# Minibinder variants against a Gordonia DUF4189 protein

The target was a DUF4189 domain-containing protein from Gordonia.

Target sequence: MAERTDHTHRTETRTAMTTNPTTKRTSLRRRLAITALSVAAVGGALGGTALGDPAPANAAYNYYGAIALSPSTGATGRALDAPNVFSARGVAIRYCGYADCRVVATFVNGCGAIARSPYYYGYGRAPSLYRAQISALYNAGPGAHIHDWACTSNHS

Starting minibinder sequence: MNFKKIMAGWSLSQKVLYVRDMLETLEDARRNGSSEEKAESREIIEEFLKDVDESVFEAFYNQ

All structures and effects on binding were computed, not measured.

1. Isoleucine in place of Leu23, in binder helix 2, ranked far worse than the starting design, which remained the template for further edits. Leucine had rested against target Ile134, Leu137 and Tyr138, whereas the variant could not be placed reliably. Isoleucine branches closer to the backbone and may fit this hydrophobic patch poorly.

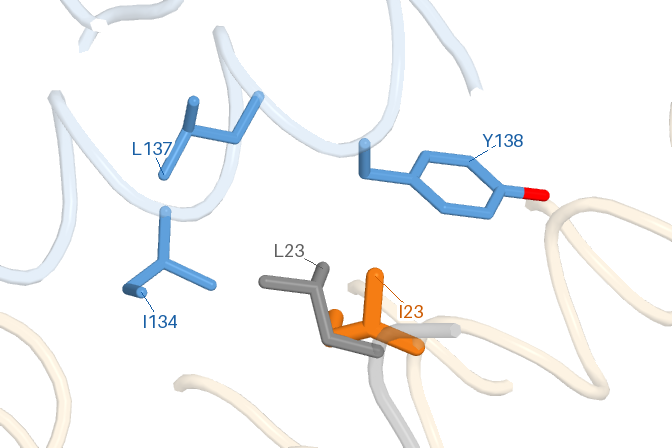
Isoleucine (orange) in place of Leu23 (gray), with target Ile134, Leu137 and Tyr138 (blue). Dashes in these pictures mark polar contacts in a single prediction; some don't hold up in repeat predictions, and the text doesn't count them.

2. Serine in place of Arg31, in helix 2, gave a large predicted loss. Arginine had contacted target Tyr120 and Pro142 and hydrogen-bonded to the Asn139 backbone. Serine is probably too short to do so, although the variant's pose was uncertain.

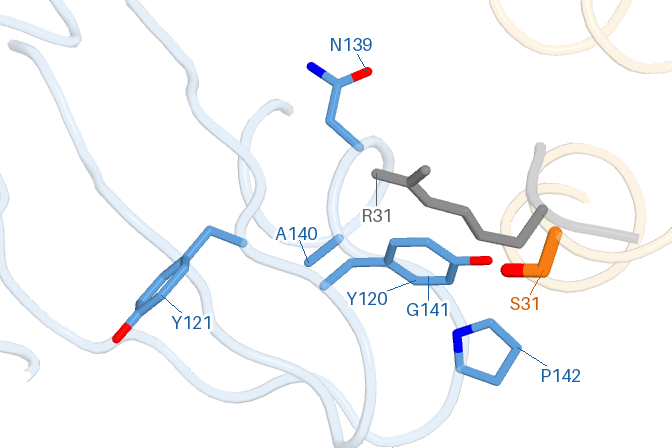
Serine in place of Arg31, overlaid on the template's pose, with target Tyr120, Asn139 and Pro142.

3. With lysine in place of Arg30, in helix 2, predicted binding was reduced. Arginine had lain against target Tyr138, and no dependable pose emerged for the variant. Since the charge was preserved, arginine's flat guanidinium group may be what suits the aromatic ring.

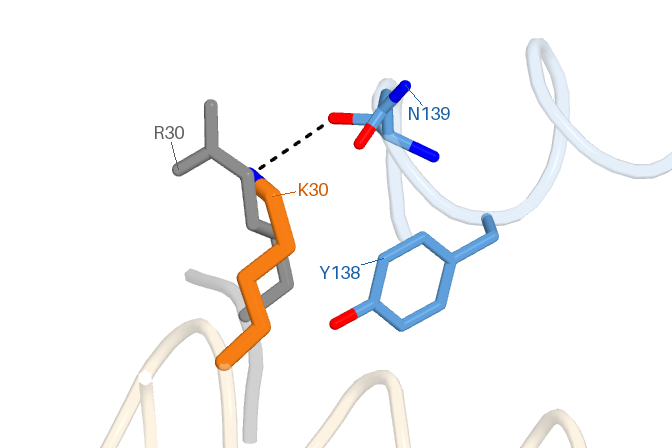
Lysine in place of Arg30, with target Tyr138 and Asn139.

4. Arginine in place of Met1, leucine in place of Asp21 and lysine in place of Arg31 together ranked worse. On the target, Met1 had touched Leu32 and Ala33, Asp21 had met Thr35, and Arg31 had bonded to the Asn139 backbone. The new arrangement was uncertain, and no single edit could be blamed.

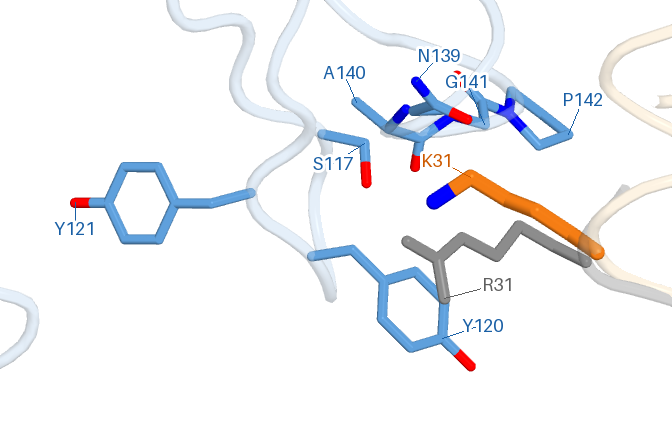
Lysine in place of Arg31, overlaid on the template's pose, with target Tyr120, Asn139 and Pro142.

5. Alanine in place of Glu27, in helix 2, produced a large predicted gain, and this variant became the template. Alanine kept glutamate's contacts with target Tyr138, Gly141 and Pro142, though not Leu137. Binder Leu26 gained target Leu32, while a few other contacts lapsed. A methyl group probably suits this largely nonpolar site because it avoids the cost of burying a charge.

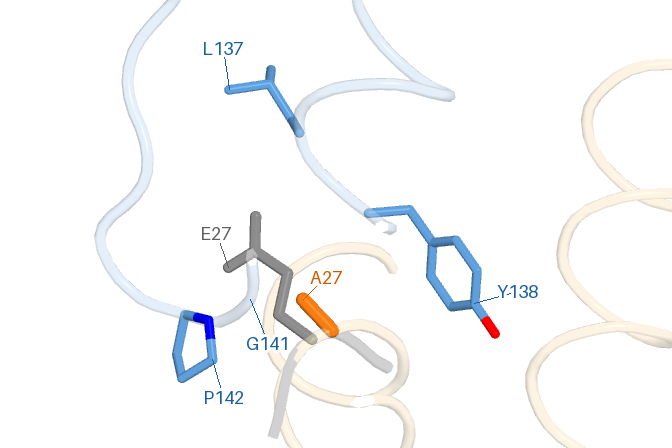
Alanine in place of Glu27, with target Leu137, Tyr138, Gly141 and Pro142.

6. Tyrosine in place of Glu36, in helix 3, ranked far worse. Glutamate had made no lasting target contact. The binder adopted another pose, in which tyrosine only grazed target Tyr64 and Pro83; the contacts did not explain the shift.

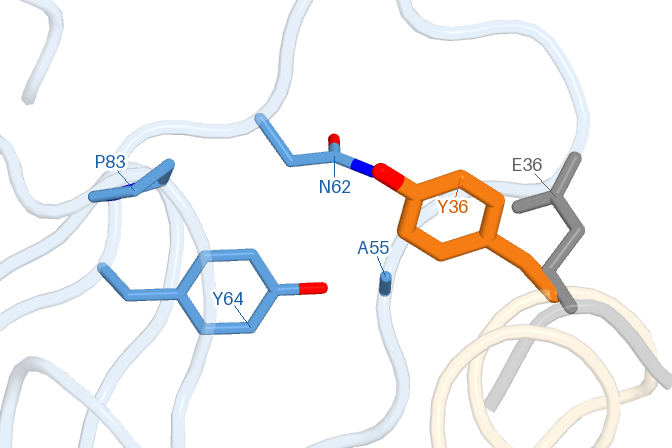
Tyrosine in place of Glu36, with the template overlaid on the variant's pose near target Tyr64 and Pro83.

7. With phenylalanine in place of Trp10, alanine in place of Ser41 and leucine in place of Tyr61, predicted binding was greatly improved, and all three entered the template. Loop residue Phe10 retained target Ala36, Val39 and Ala40. In helix 3, Ala41 gave up serine's hydrogen bond to target Tyr138 and only brushed that residue and Leu28. In helix 4, Leu61 kept target Tyr130 and Gln133 and exchanged Ile146 for Ile134. Better nonpolar packing may have helped, but this variant did not separate the edits.

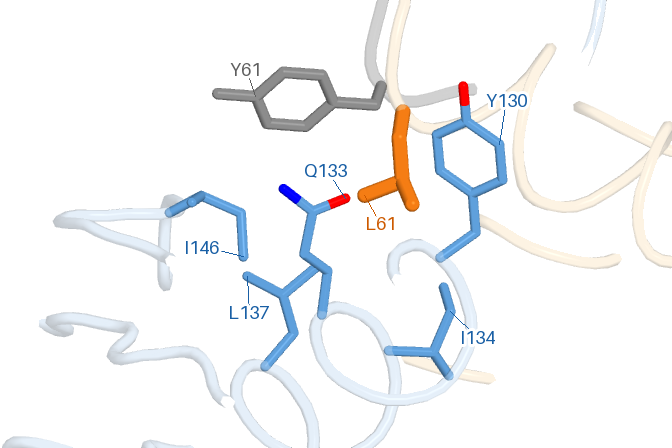
Leucine in place of Tyr61, with target Tyr130, Gln133, Ile134 and Ile146.

8. Aspartate in place of Met1, threonine in place of Asp21 and tryptophan in place of Leu23 caused a large predicted loss. Asp1 lost methionine's contacts with target Arg29 and Leu32, Thr21 still met target Thr35, and Trp23 lost target Ile134. Nearby binder residues withdrew from target Tyr138 and Pro142, suggesting crowding by tryptophan, though its effect was not isolated.

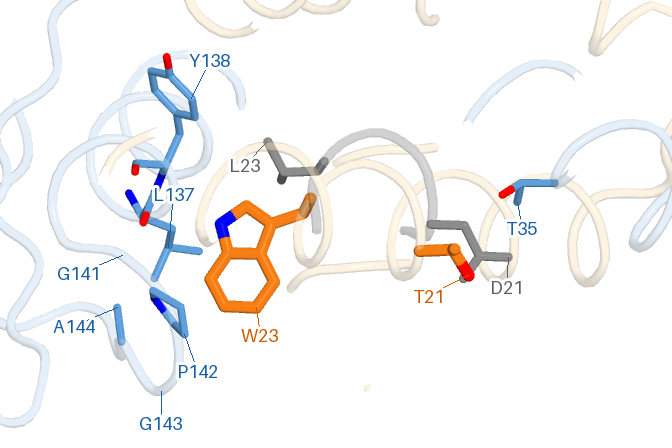
Tryptophan in place of Leu23 and threonine in place of Asp21, with target Thr35, Leu137 and Tyr138.

9. A variant with valine in place of Phe3, aspartate in place of Glu47 and leucine in place of Phe60 ranked far worse. Glu47 had formed a salt bridge with target Arg29, Phe60 had contacted target Ile134, and Phe3 had no stable target partner. The smaller side chains may have weakened the interface or the binder's fold, but the pose was too uncertain to tell.

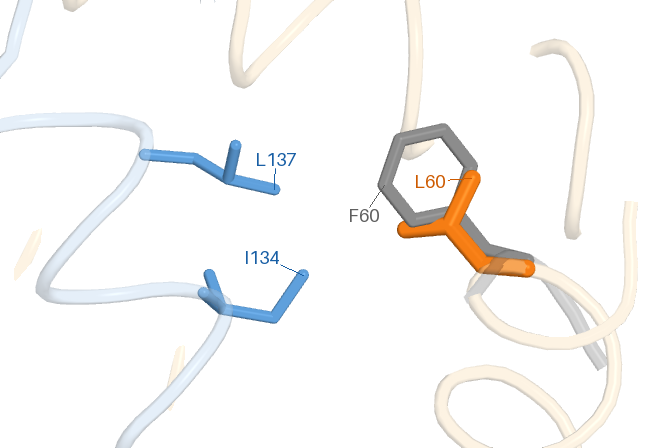
Leucine in place of Phe60, overlaid on the template's pose, with target Ile134 and Leu137.

10. Leucine in place of Glu58, in helix 4, reduced predicted binding. The position lost its contact with target Tyr130, although binder Phe57 gained that residue and binder Phe48 reached target Ile134. A long side chain with a polar tip may be better suited here.

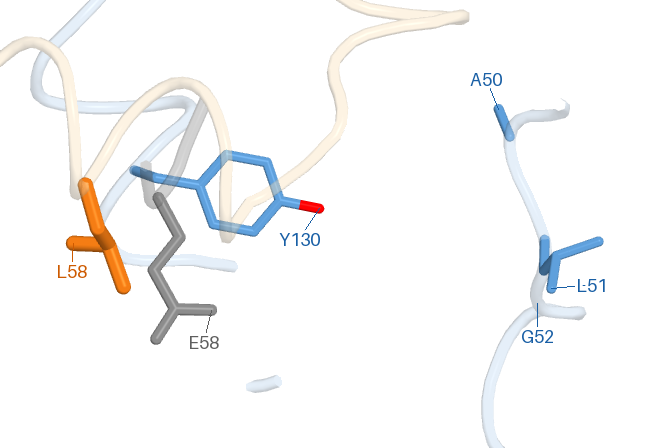
Leucine in place of Glu58, with target Leu51 and Tyr130.

11. Tyrosine in place of Ala27, phenylalanine in place of Asn32 and lysine in place of Glu47 left predicted binding essentially unchanged. The pose differed: position 27 left target Tyr138, Gly141 and Pro142 for Ile34, the salt bridge to target Arg29 disappeared, and Phe32 found no consistent partner. The tie therefore said little about these edits at the original site, and they were not kept.

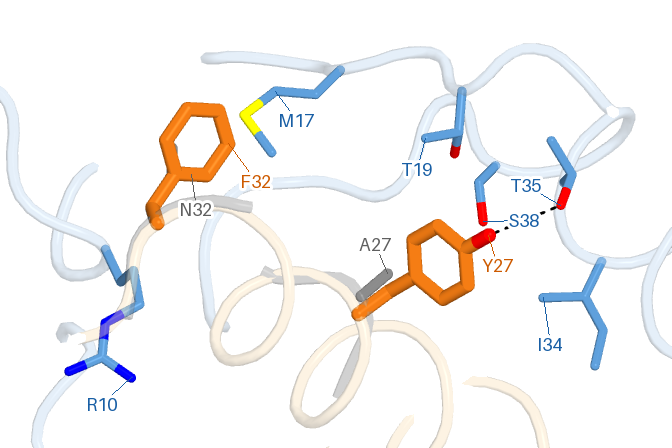
Tyrosine in place of Ala27 and phenylalanine in place of Asn32, with the template overlaid on the variant's pose near target Ile34.

12. Tryptophan in place of Phe10, a reversion, ranked about level, and the template kept phenylalanine. Both rings covered target Ala36, Val39 and Ala40. The gain in variant 7 thus probably came from Ala41, Leu61 or both.

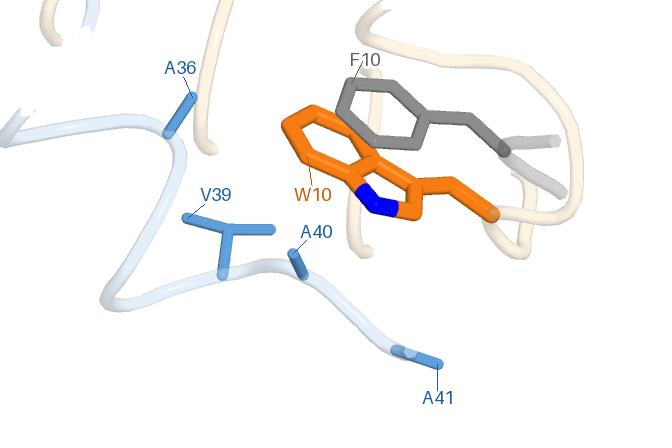
Tryptophan in place of Phe10, with target Ala36, Val39 and Ala40.

13. Tyrosine in place of Leu26, glutamine in place of Glu43 and leucine in place of Glu58 sharply reduced predicted binding. In an altered pose, position 26 exchanged target Leu32 and Tyr138 for a glancing contact with Phe86. Position 43 lost its salt bridge to target Arg29, and position 58 lost target Tyr130. Leu58 alone had cost less, so the other edits probably contributed.

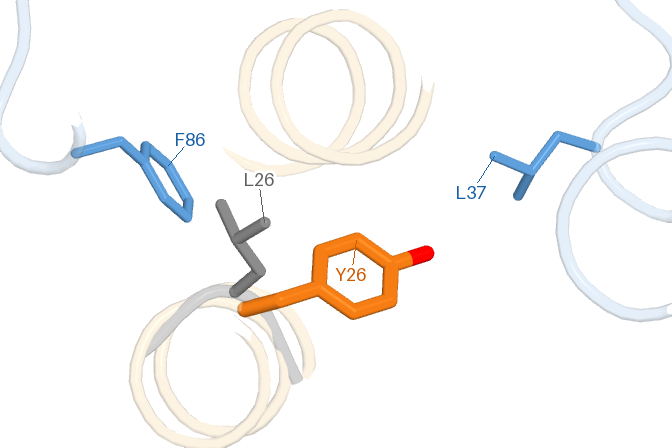
Tyrosine in place of Leu26, with the template overlaid on the variant's pose near target Leu37 and Phe86.

14. Isoleucine in place of Met22, glutamine in place of Glu40 and valine in place of Ile45 made little difference to the ranking and were not retained. The binder moved, taking these positions from target Leu32, Leu28 and Tyr138 to Phe86, Leu51 and Ile34, respectively. Their fit in the original pose remained unknown.

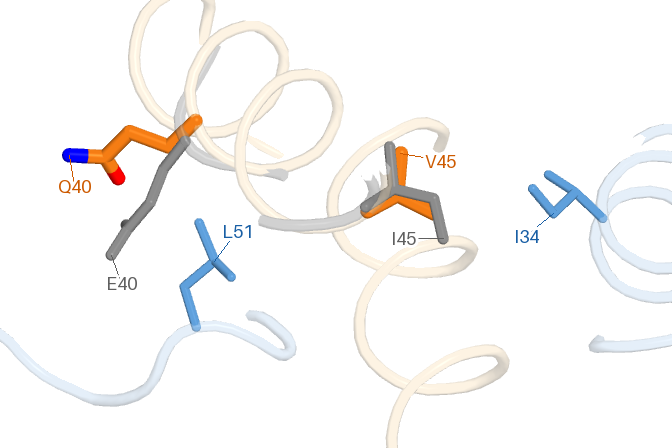
Glutamine in place of Glu40 and valine in place of Ile45, with the template overlaid on the variant's pose near target Ile34 and Leu51.

15. Threonine in place of Val16, phenylalanine in place of Leu26 and serine in place of Val52 brought a large predicted loss. Thr16 lost target Leu46, and loop residue Ser52 hydrogen-bonded to target Tyr130, whereas valine's backbone had bonded to Arg131. Phe26 kept target Leu32 and Tyr138, but binder Leu23 separated from target Leu137 and Tyr138. Added bulk, added polarity or both may have been responsible.

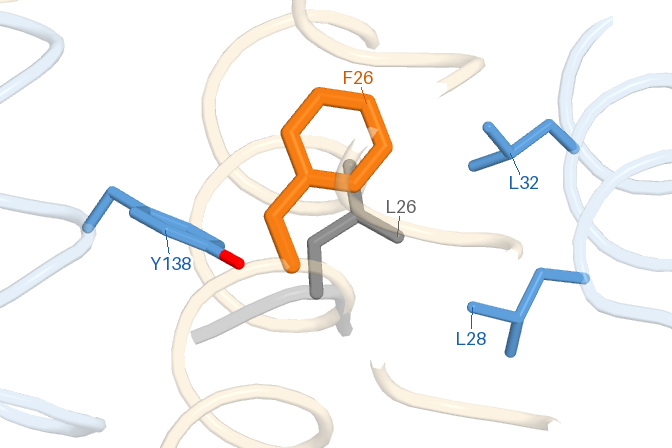
Phenylalanine in place of Leu26, with target Leu28, Leu32 and Tyr138.

16. With threonine in place of Leu12, in helix 2, predicted binding was about the same, and the template stood. Either side chain only skimmed target Gly48, consistent with a peripheral position.

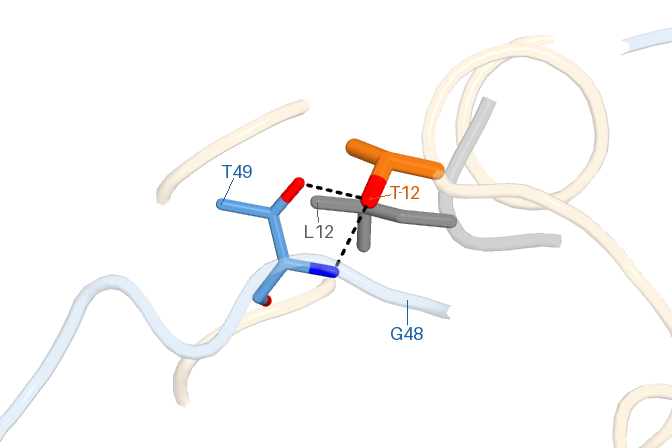
Threonine in place of Leu12, with target Gly48 and Thr49.

17. Phenylalanine in place of Ile6, arginine in place of Glu40 and arginine in place of Glu58 gave no clear predicted gain or loss and were not adopted. The binder was repositioned: Phe6, in helix 1, met target Ser87, Gly90 and Val91, while position 40 left target Leu28 and Arg29 for Leu51. Arg58 made no persistent contact. The new contacts may have offset those lost.

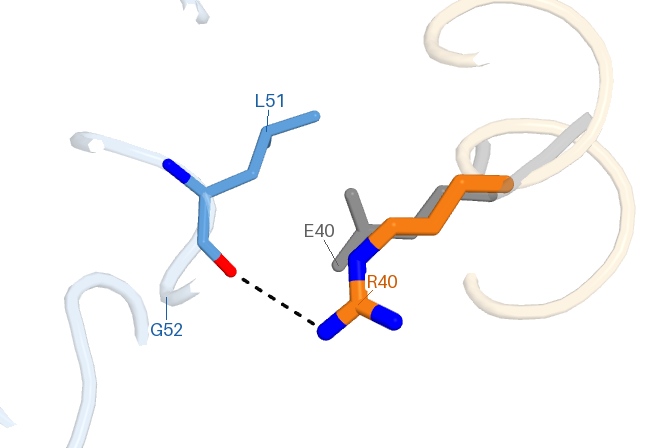
Arginine in place of Glu40, with the template overlaid on the variant's pose near target Leu51 and Gly52.

18. Lysine in place of Glu58 ranked roughly level with the template, which was retained. Lysine preserved the contact with target Tyr130 that leucine had lost, suggesting that length and polarity mattered more than the sign of the charge.

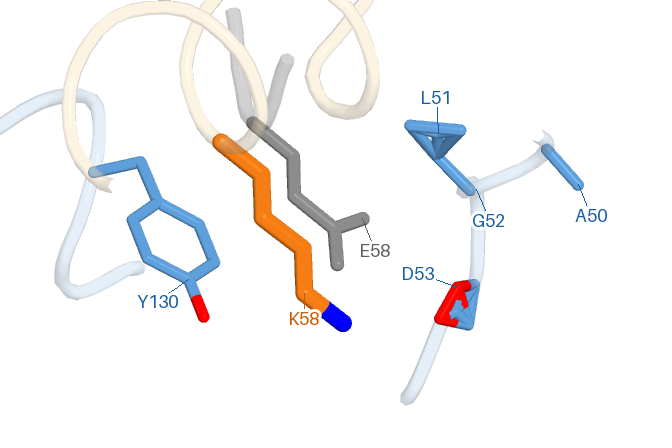
Lysine in place of Glu58, with target Asp53 and Tyr130.

19. Glutamate in place of Leu17, in helix 2, left predicted binding largely unchanged and was not carried forward. It kept target Val39 but lost Val42, and binder Phe10 and Gln14 lost target Ala40. The contacts did not explain why this cost so little.

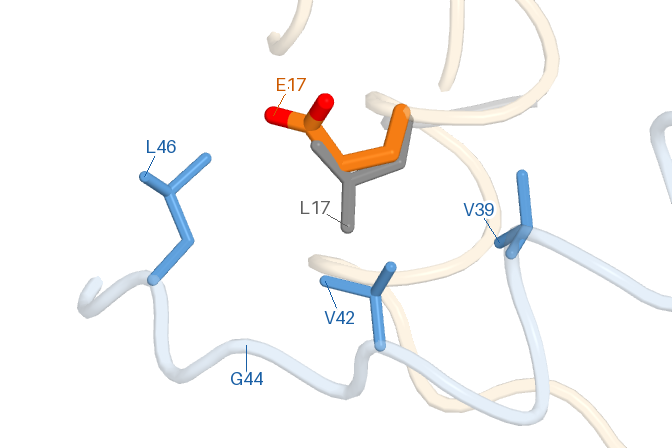
Glutamate in place of Leu17, with target Val39 and Val42.

Variant 7 was the best design overall. It carried Phe10, Ala27, Ala41 and Leu61, ranked far better than the start and had a confidently predicted interface.

Final sequence: MNFKKIMAGFSLSQKVLYVRDMLETLADARRNGSSEEKAEAREIIEEFLKDVDESVFEAFLNQ

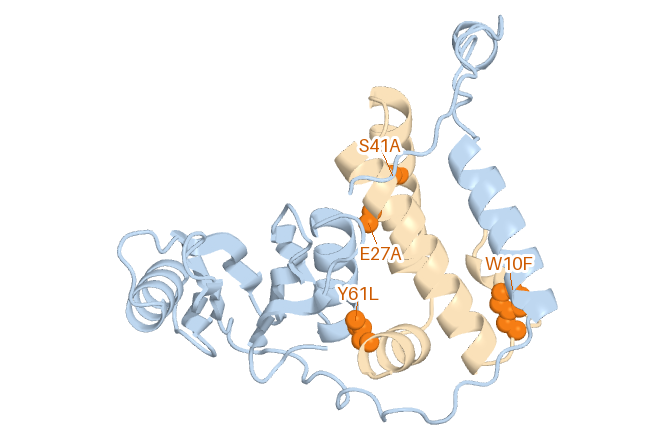
The final complex, with the target pale blue, the binder pale orange and side chains that differ from the start as orange spheres.

The predictions favored nonpolar coverage of two helical stretches of the target. Binder Leu23, Ile45, Leu49, Phe57, Phe60 and Leu61 covered the stretch from Tyr130 to Tyr138. Binder Tyr18, Met22, Ile44 and either aromatic residue tried at position 10 covered that from Leu28 to Ala40, with binder Leu26 bridging the two. Single edits supported leucine at binder position 23, alanine over glutamate at 27, arginine at 30 and 31, and a long, charged side chain at 58. Support for binder Ala41 and Leu61, and for the salt bridges from Glu43 and Glu47 to target Arg29, came only from combined edits.

The predictions disfavored isoleucine at binder position 23, shorter replacements for either arginine, tyrosine at 36 and leucine at 58. Aromatic side chains at 23 or 26 also accompanied large predicted losses, although never as the sole edit.